# Side-chain changes in a minibinder against a bacterial MarR family regulator

The target was a bacterial transcriptional regulator of the MarR family.

Target sequence: MKEELLLSNQICFLVYRLDREIQASYRPLLDVLGLTYPQYLVMLVLWELGQAEVGKLCSLLNLDTGTISPLLKRLEKSGLIHRKRSEQDERVVVVSLTDAGKALEEQALSVPQHMYSCLFHNAEEYVALKQMLGNYIDRLSS

Starting binder sequence: SPPSLPRADARAMLGLLRYLLRLKEAGEAKDPARSRRQFESFAGYVIRHADPESRAEAERLWREYQ

Backbone model:
Amino acid sequence: MKEELLLSNQICFLVYRLDREIQASYRPLLDVLGLTYPQYLVMLVLWELGQAEVGKLCSLLNLDTGTISPLLKRLEKSGLIHRKRSEQDERVVVVSLTDAGKALEEQALSVPQHMYSCLFHNAEEYVALKQMLGNYIDRLSS
Amino acid sequence: SPPSLPRADARAMLGLLRYLLRLKEAGEAKDPARSRRQFESFAGYVIRHADPESRAEAERLWREYQ
Repeated sequence: MKEELLLSNQICFLVYRLDREIQASYRPLLDVLGLTYPQYLVMLVLWELGQAEVGKLCSLLNLDTGTISPLLKRLEKSGLIHRKRSEQDERVVVVSLTDAGKALEEQALSVPQHMYSCLFHNAEEYVALKQMLGNYIDRLSS
Repeated sequence: SPPSLPRADARAMLGLLRYLLRLKEAGEAKDPARSRRQFESFAGYVIRHADPESRAEAERLWREYQ
């Protein structure tokens, strides 16, 4: 038996499991909004920017176009976004919020507030975790 | 000297403070003592480390929480 290969010794598995637990915690909150977690991430970007090219969404969310296109189609079918080819360059697709998509932002405000109250006992935990995760992400994405 | 807590983080912490205040006002905190400790930790951190505007807001929320 190789101890280095035991699942319990895989620190990266802890990250995988934490992500799953976080997504499970989001699910009841996002169900009220009619969003999956990946759709919620797209909406977060659009609430900040108002509109974005698909390439910008992929870059910010670290997703390829094959992954993001189905998410956008579902959001459009739900009436939350529009997708339109750019007048300047028809190869570019621009995603923007509908009035319904804009209106959903206020309801969504409580989601991160609830999650933070569940995840963090104190501010030092928040700061330490954010710094540590950011450092690992920067290290791996060069 | 500049604040050590980035403004985006200060805003997130202020959002949590407002949420905890709403839970207290509504009587909906499952563990009010835990919620108070959480509030004090985040408010104290913003007061010590954030920009002046965020600090002032945290101080205002703290007074309301009393």

Every structure here, and every gain, loss or tie, came from computation rather than measurement.

## Step 1: R11A, L16V and Y19L

Together, R11A, L16V and Y19L in the binder's first helix scored above the starting design. V16 kept leucine's packing against target Y116 and S117. L19 still lay against target Q113 and H114, but gave up tyrosine's hydrogen bond to H114 and its contact with S117. Position 11 had no stable contact either way.

Nearby, binder A12 settled against target Y116 and Y126, and binder Q38 traded packing on S117 for another hydrogen bond to it. Binder G15 lost its backbone hydrogen bond to target Q113, and binder F42 left Y126. Smaller side chains may have let the helix seat differently. This variant became the parent sequence, the best design so far, on which further changes were made.

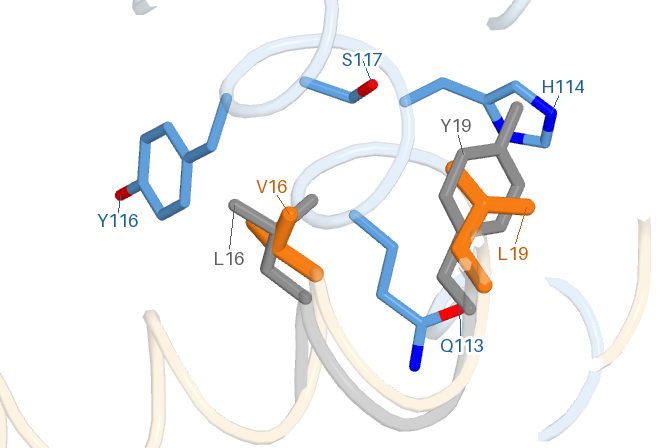
Binder changes Y19L and L16V, with old side chains in gray, new ones in orange and target Q113, H114, Y116 and S117 in blue. Dashes in these pictures mark polar contacts in a single prediction; only those that persist from model to model count as bonds in the text.

## Step 2: L5K and A12I

L5K with A12I scored below the parent sequence. In a binder loop, K5 replaced a glancing contact with target V127 by a hydrogen bond to target Q131. I12 touched the same two target tyrosines as alanine. However, binder D9 lost packing on target K130, binder Y45 lost target E124, and Q38 lost its extra bond to S117. The bulkier isoleucine may have nudged the helices out of place.

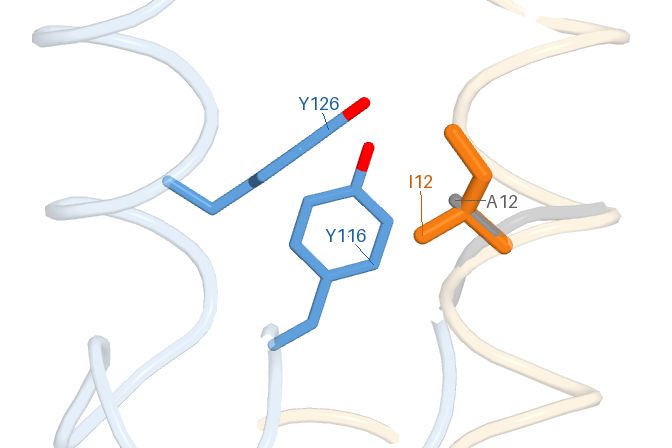
A12I beside target Y116 and Y126.

## Step 3: A12V and L20Y

The pair A12V and L20Y was computed to be strongly unfavorable. V12 retained both target tyrosines, and Y20 rested on target S117, which leucine had only grazed. Yet binder V16 came away from target Y116, and Q38 again lost its extra bond to S117. Added bulk on either side of V16 plausibly crowded the first helix.

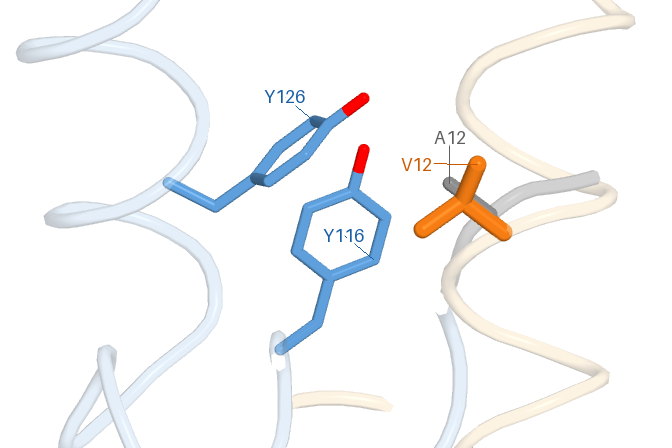
A12V beside target Y116 and Y126.

## Step 4: A12G and Q38D

With A12G and Q38D, the design fell far below the parent sequence by the score. No reliable binding pose emerged, so only the old contacts offered clues. Glycine removed the methyl group that met target Y116 and Y126, and it tends to destabilize helices. In the second helix, Q38 had hydrogen-bonded to the target backbone at S117 and F120. Aspartate is shorter and cannot donate to backbone carbonyls.

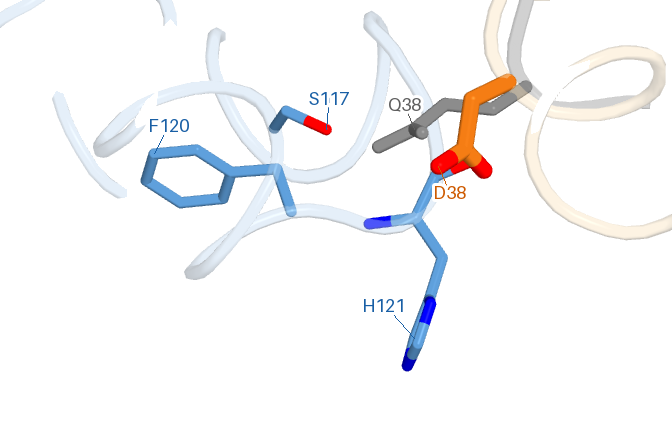
Q38D near target S117, F120 and H121.

## Step 5: V16P, L17A and A26K

V16P, L17A and A26K made the design inferior by the score. P16 still met target Y116 and S117, while positions 17 and 26 had no lasting target contact before or after. Binder R48 lost its salt bridge to target E124, and Q38 its extra bond to S117. Proline interrupts a helix's backbone hydrogen bonding, so distortion was a possible cause.

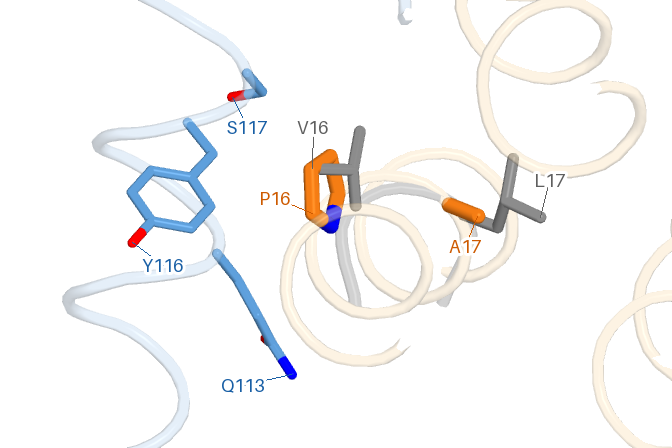
V16P and L17A near target Q113, Y116 and S117.

## Step 6: R34L and F39A

R34L and F39A, both in the second helix, proved favorable in the computation. Arginine had only brushed target H121, whereas L34 packed against it, and binder Q38 joined in. A nonpolar side chain probably suited the histidine ring better than a flexible, charged one, although F39A, which made no steady target contact, could have contributed. Q38's extra bond to S117 disappeared here too, so it was evidently dispensable. Both changes entered the parent sequence.

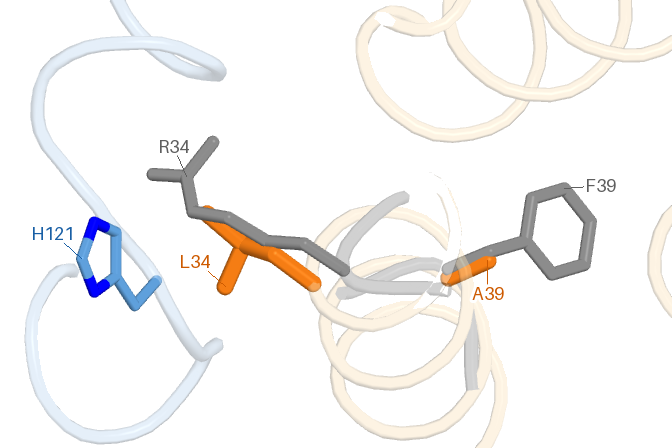
R34L and F39A, with target H121.

## Step 7: L19F and A39F

Combining L19F with the reversal A39F gave a score below the parent sequence. F19 kept target Q113 and H114 and added S117, much as the original tyrosine had. F39 stayed off the target, but binder L34 lost its hold on target H121. Either ring may have shifted the binder, gaining one contact at the expense of another.

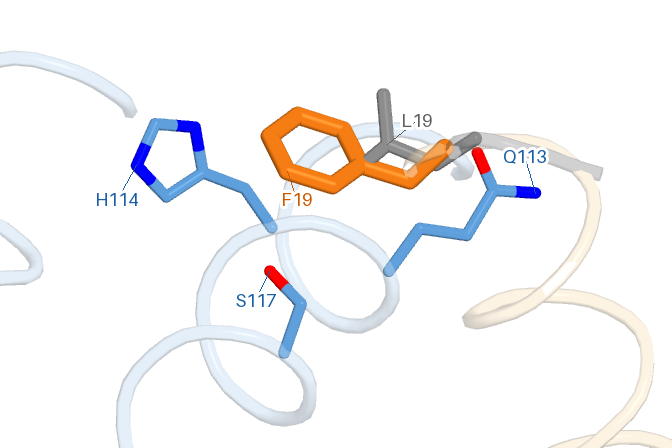
L19F beside target Q113, H114 and S117.

## Step 8: R22P and L34I

R22P plus L34I was inferior to the parent sequence by the score. R22 had lightly touched target Q113 and H114, and L34 had packed on target H121. Neither replacement held a stable contact. Proline may have disturbed the first helix, while isoleucine, which branches closer to the backbone, may have been the wrong shape to reach H121.

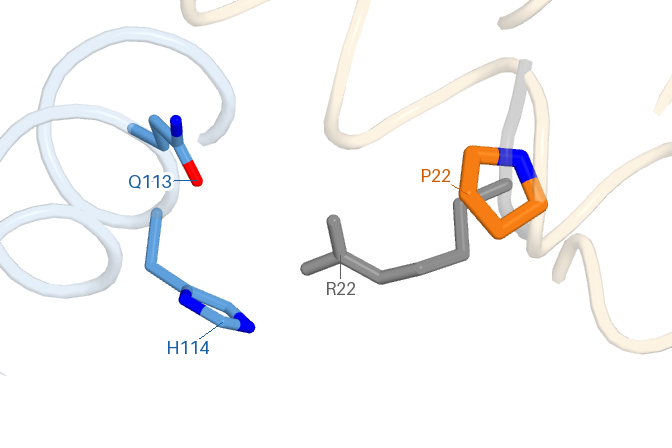
R22P near target Q113 and H114.

## Step 9: S4T and A43S

S4T with A43S was superior by the score. Neither loop position 4 nor position 43 in the second helix had a steady target contact before or after, so the contacts did not explain the result. Both changes were carried into the parent sequence.

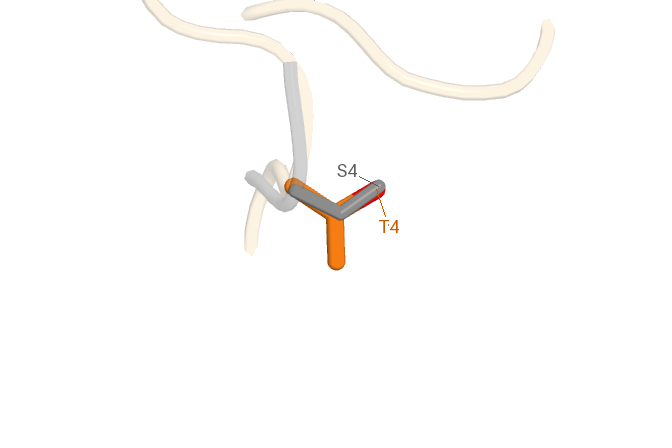
S4T, with no target residue close enough to be drawn.

## Step 10: D9L and Q38L

The computation rated D9L with Q38L as highly unfavorable. The variant had no dependable pose. Binder D9 had packed against target Y126 and K130, hydrogen-bonding to the first and forming a salt bridge with the second. Q38 had bonded to the target backbone at S117 and F120. Leucine can make none of these polar interactions, so the design probably lost an anchor on each helix.

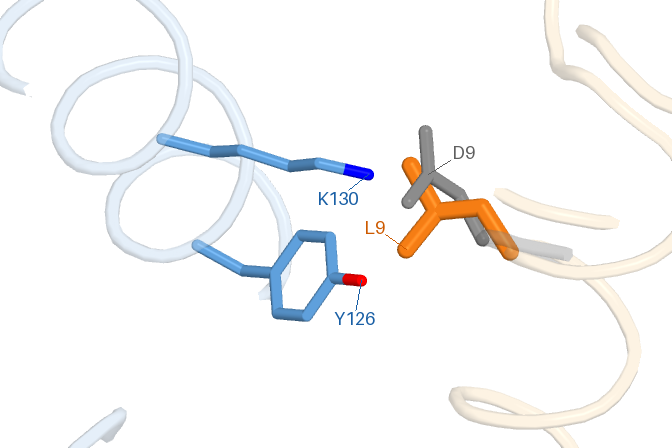
D9L, overlaid on the parent's pose, with target Y126 and K130.

## Step 11: A12M, M13D and L34H

A12M, M13D and L34H together scored far below the parent sequence. The model could not place this binder with confidence. M13 had lain against target A123 and Y126, a largely nonpolar patch where burying aspartate would be costly. Methionine also added bulk at position 12, and histidine replaced the leucine on target H121. Their separate effects were unknown.

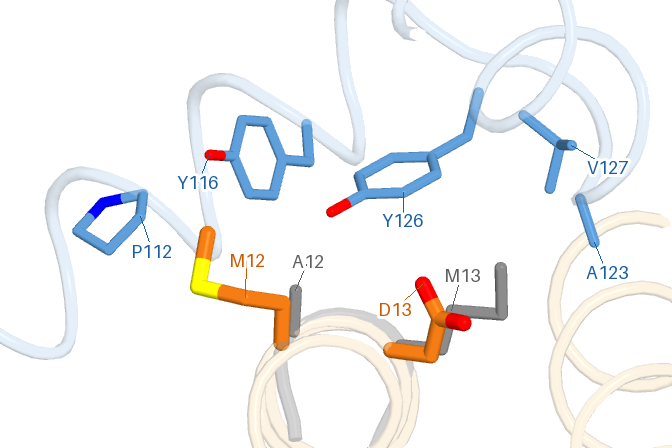
M13D and A12M, overlaid on the parent's pose, with target P112, Y116, A123, Y126 and V127.

## Step 12: D9F, G15A and Q38F

The set D9F, G15A and Q38F was markedly inferior by the score. Again the pose was uncertain. As in step 10, nonpolar residues replaced both D9's link to target Y126 and K130 and Q38's link to the target backbone, and larger rings apparently could not compensate. G15 had only skimmed target Q113, and alanine's effect there could not be separated.

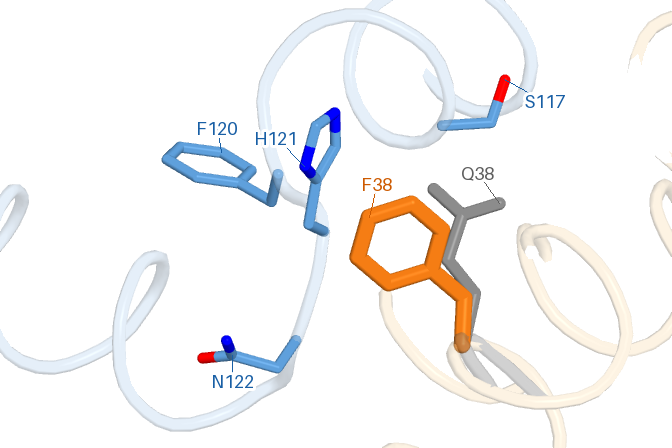
Q38F, overlaid on the parent's pose, with target S117, F120, H121 and N122.

## Step 13: A11Q and V16L

A11Q and the reversal V16L were computed to be unfavorable. Q11, like alanine, made no steady target contact, and L16 met target Y116 and S117 just as valine had. The contacts gave no explanation, though the result agreed with step 1 in favoring smaller residues at this pair of positions.

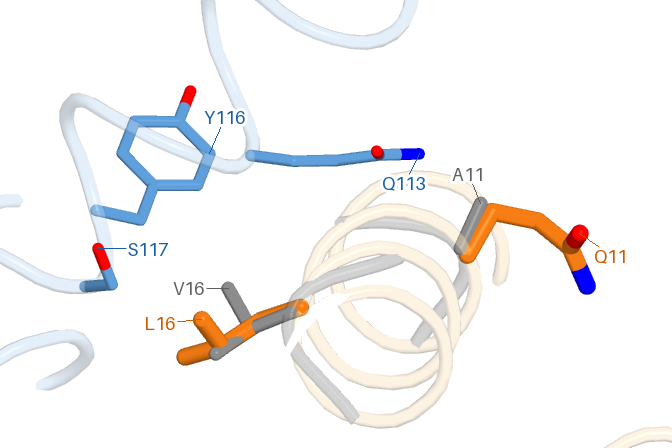
V16L and A11Q near target Q113, Y116 and S117.

## Step 14: M13I and L34S

M13I with L34S dropped the score far below that of the parent sequence. I13 preserved methionine's contacts with target A123 and Y126. S34 did not hold target H121, binder Q38 also left that ring, and binder S41 lost its hydrogen bond to the backbone of target A123. The small serine may have loosened the second helix, though a poorer fit of isoleucine remained possible.

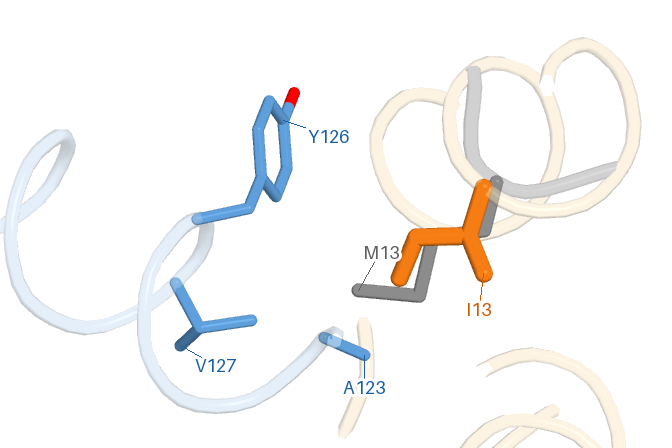
M13I beside target A123, Y126 and V127.

## Step 15: D9E and S41V

After D9E and S41V, the design was far inferior by the score. It had no trustworthy pose. Glutamate kept the negative charge, but its extra length may have misaligned it with target Y126 and K130. S41 had rested on target N122 and bonded to the A123 backbone through a hydroxyl that valine lacks. Either change could have been responsible.

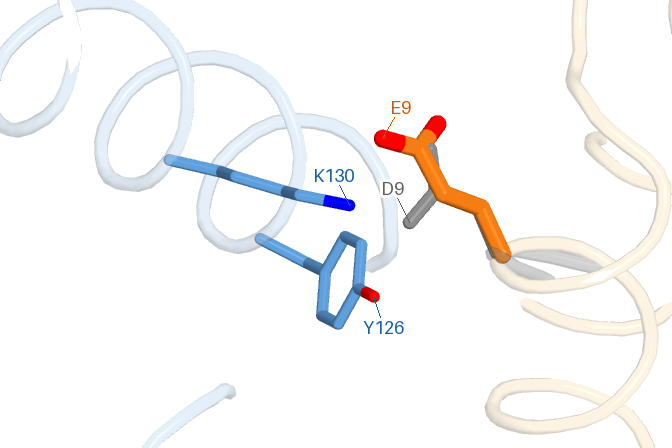
D9E, overlaid on the parent's pose, with target Y126 and K130.

## Step 16: A12R and R48K

A12R and R48K scored below the parent sequence. R12 kept both target tyrosines and added a hydrogen bond to Y126, but brought a positive charge close to target K130. K48, though still positive, did not maintain arginine's salt bridge to target E124. Repulsion and the missing ion pair probably outweighed the new bond.

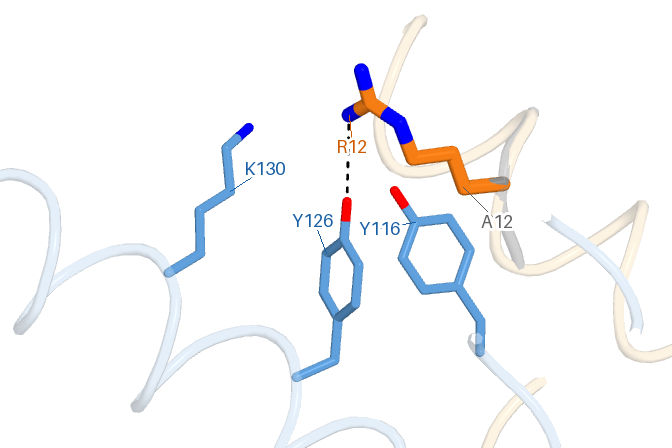
A12R beside target Y116, Y126 and K130.

## Step 17: L34H, S41Y and Y45F

The combination of L34H, S41Y and Y45F was computed to be very unfavorable. H34 still touched target H121, although binder Q38 no longer did. Y41 stayed on target N122 but lost the bond to the A123 backbone, perhaps because its hydroxyl sat too far out. F45 retained tyrosine's packing on target A123, E124 and V127.

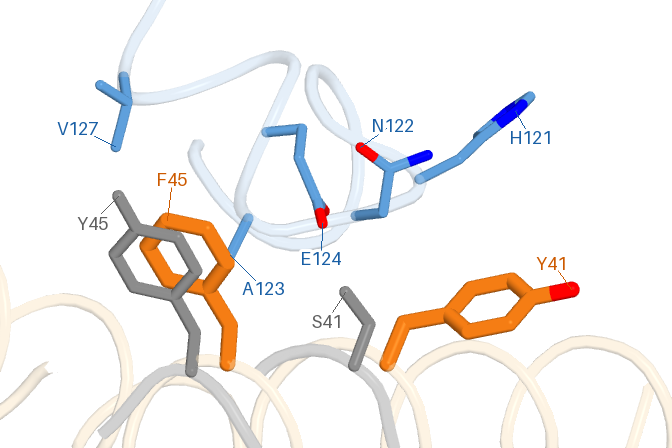
Y45F and S41Y with target H121, N122, A123, E124 and V127.

## Step 18: D9N and Y45F

D9N paired with Y45F scored far below the parent sequence. N9 still packed on target Y126 but lost its hydrogen bond there, and a neutral hydrogen bond replaced the salt bridge and packing with target K130. F45 again kept all of tyrosine's contacts. That pointed toward the lost charge, but Y45F appeared in two large declines and was never tested alone.

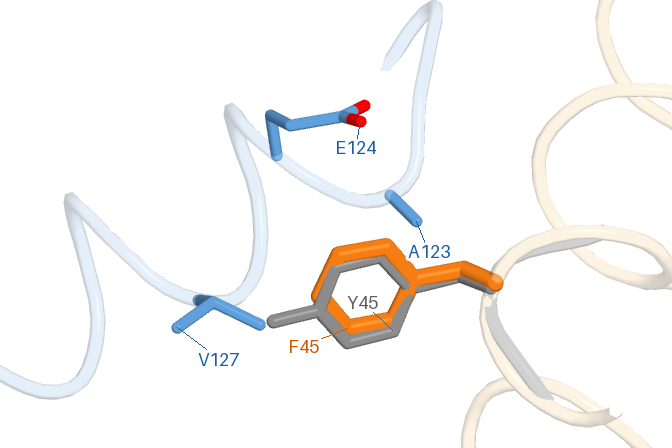
Y45F beside target A123, E124 and V127.

## The resulting design and what the target wants

The best design was the parent sequence from step 9, carrying S4T, R11A, L16V, Y19L, R34L, F39A and A43S. It scored far above the start and had a confidently predicted interface.

Final binder sequence: SPPTLPRADAAAMLGVLRLLLRLKEAGEAKDPALSRRQAESFSGYVIRHADPESRAEAERLWREYQ

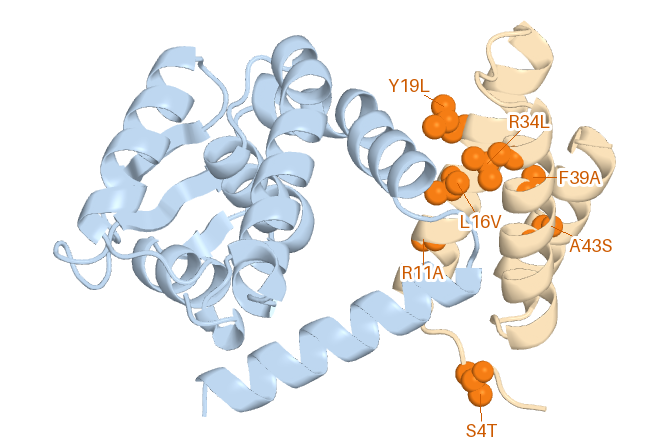
The final complex, with the target in pale blue, the binder in pale orange and side chains that differ from the start as orange spheres.

Because changes always came in groups, the preferences at individual positions were inferences. The predictions favored four polar anchors on the binder: D9 for target Y126 and K130, Q38 for the backbone of S117 and F120, S41 for the backbone of A123, and R48 for E124. Every variant that replaced D9, Q38 or S41 scored far lower, even with a similar side chain at position 9.

Around these anchors, the predictions favored nonpolar groups of modest size: binder A12 against target Y116 and Y126, M13 on A123 and Y126, V16 on Y116 and S117, L19 on Q113 and H114, and L34 on H121. The binder's aromatic F42 and Y45 covered target N122, A123, E124 and V127 between them.

The predictions argued against proline in the first helix, extra bulk at binder positions 12, 16, 19 and 41, a charge at position 13, and a positive group near target K130. They favored preserving the anchors and the fit around them over adding new contacts.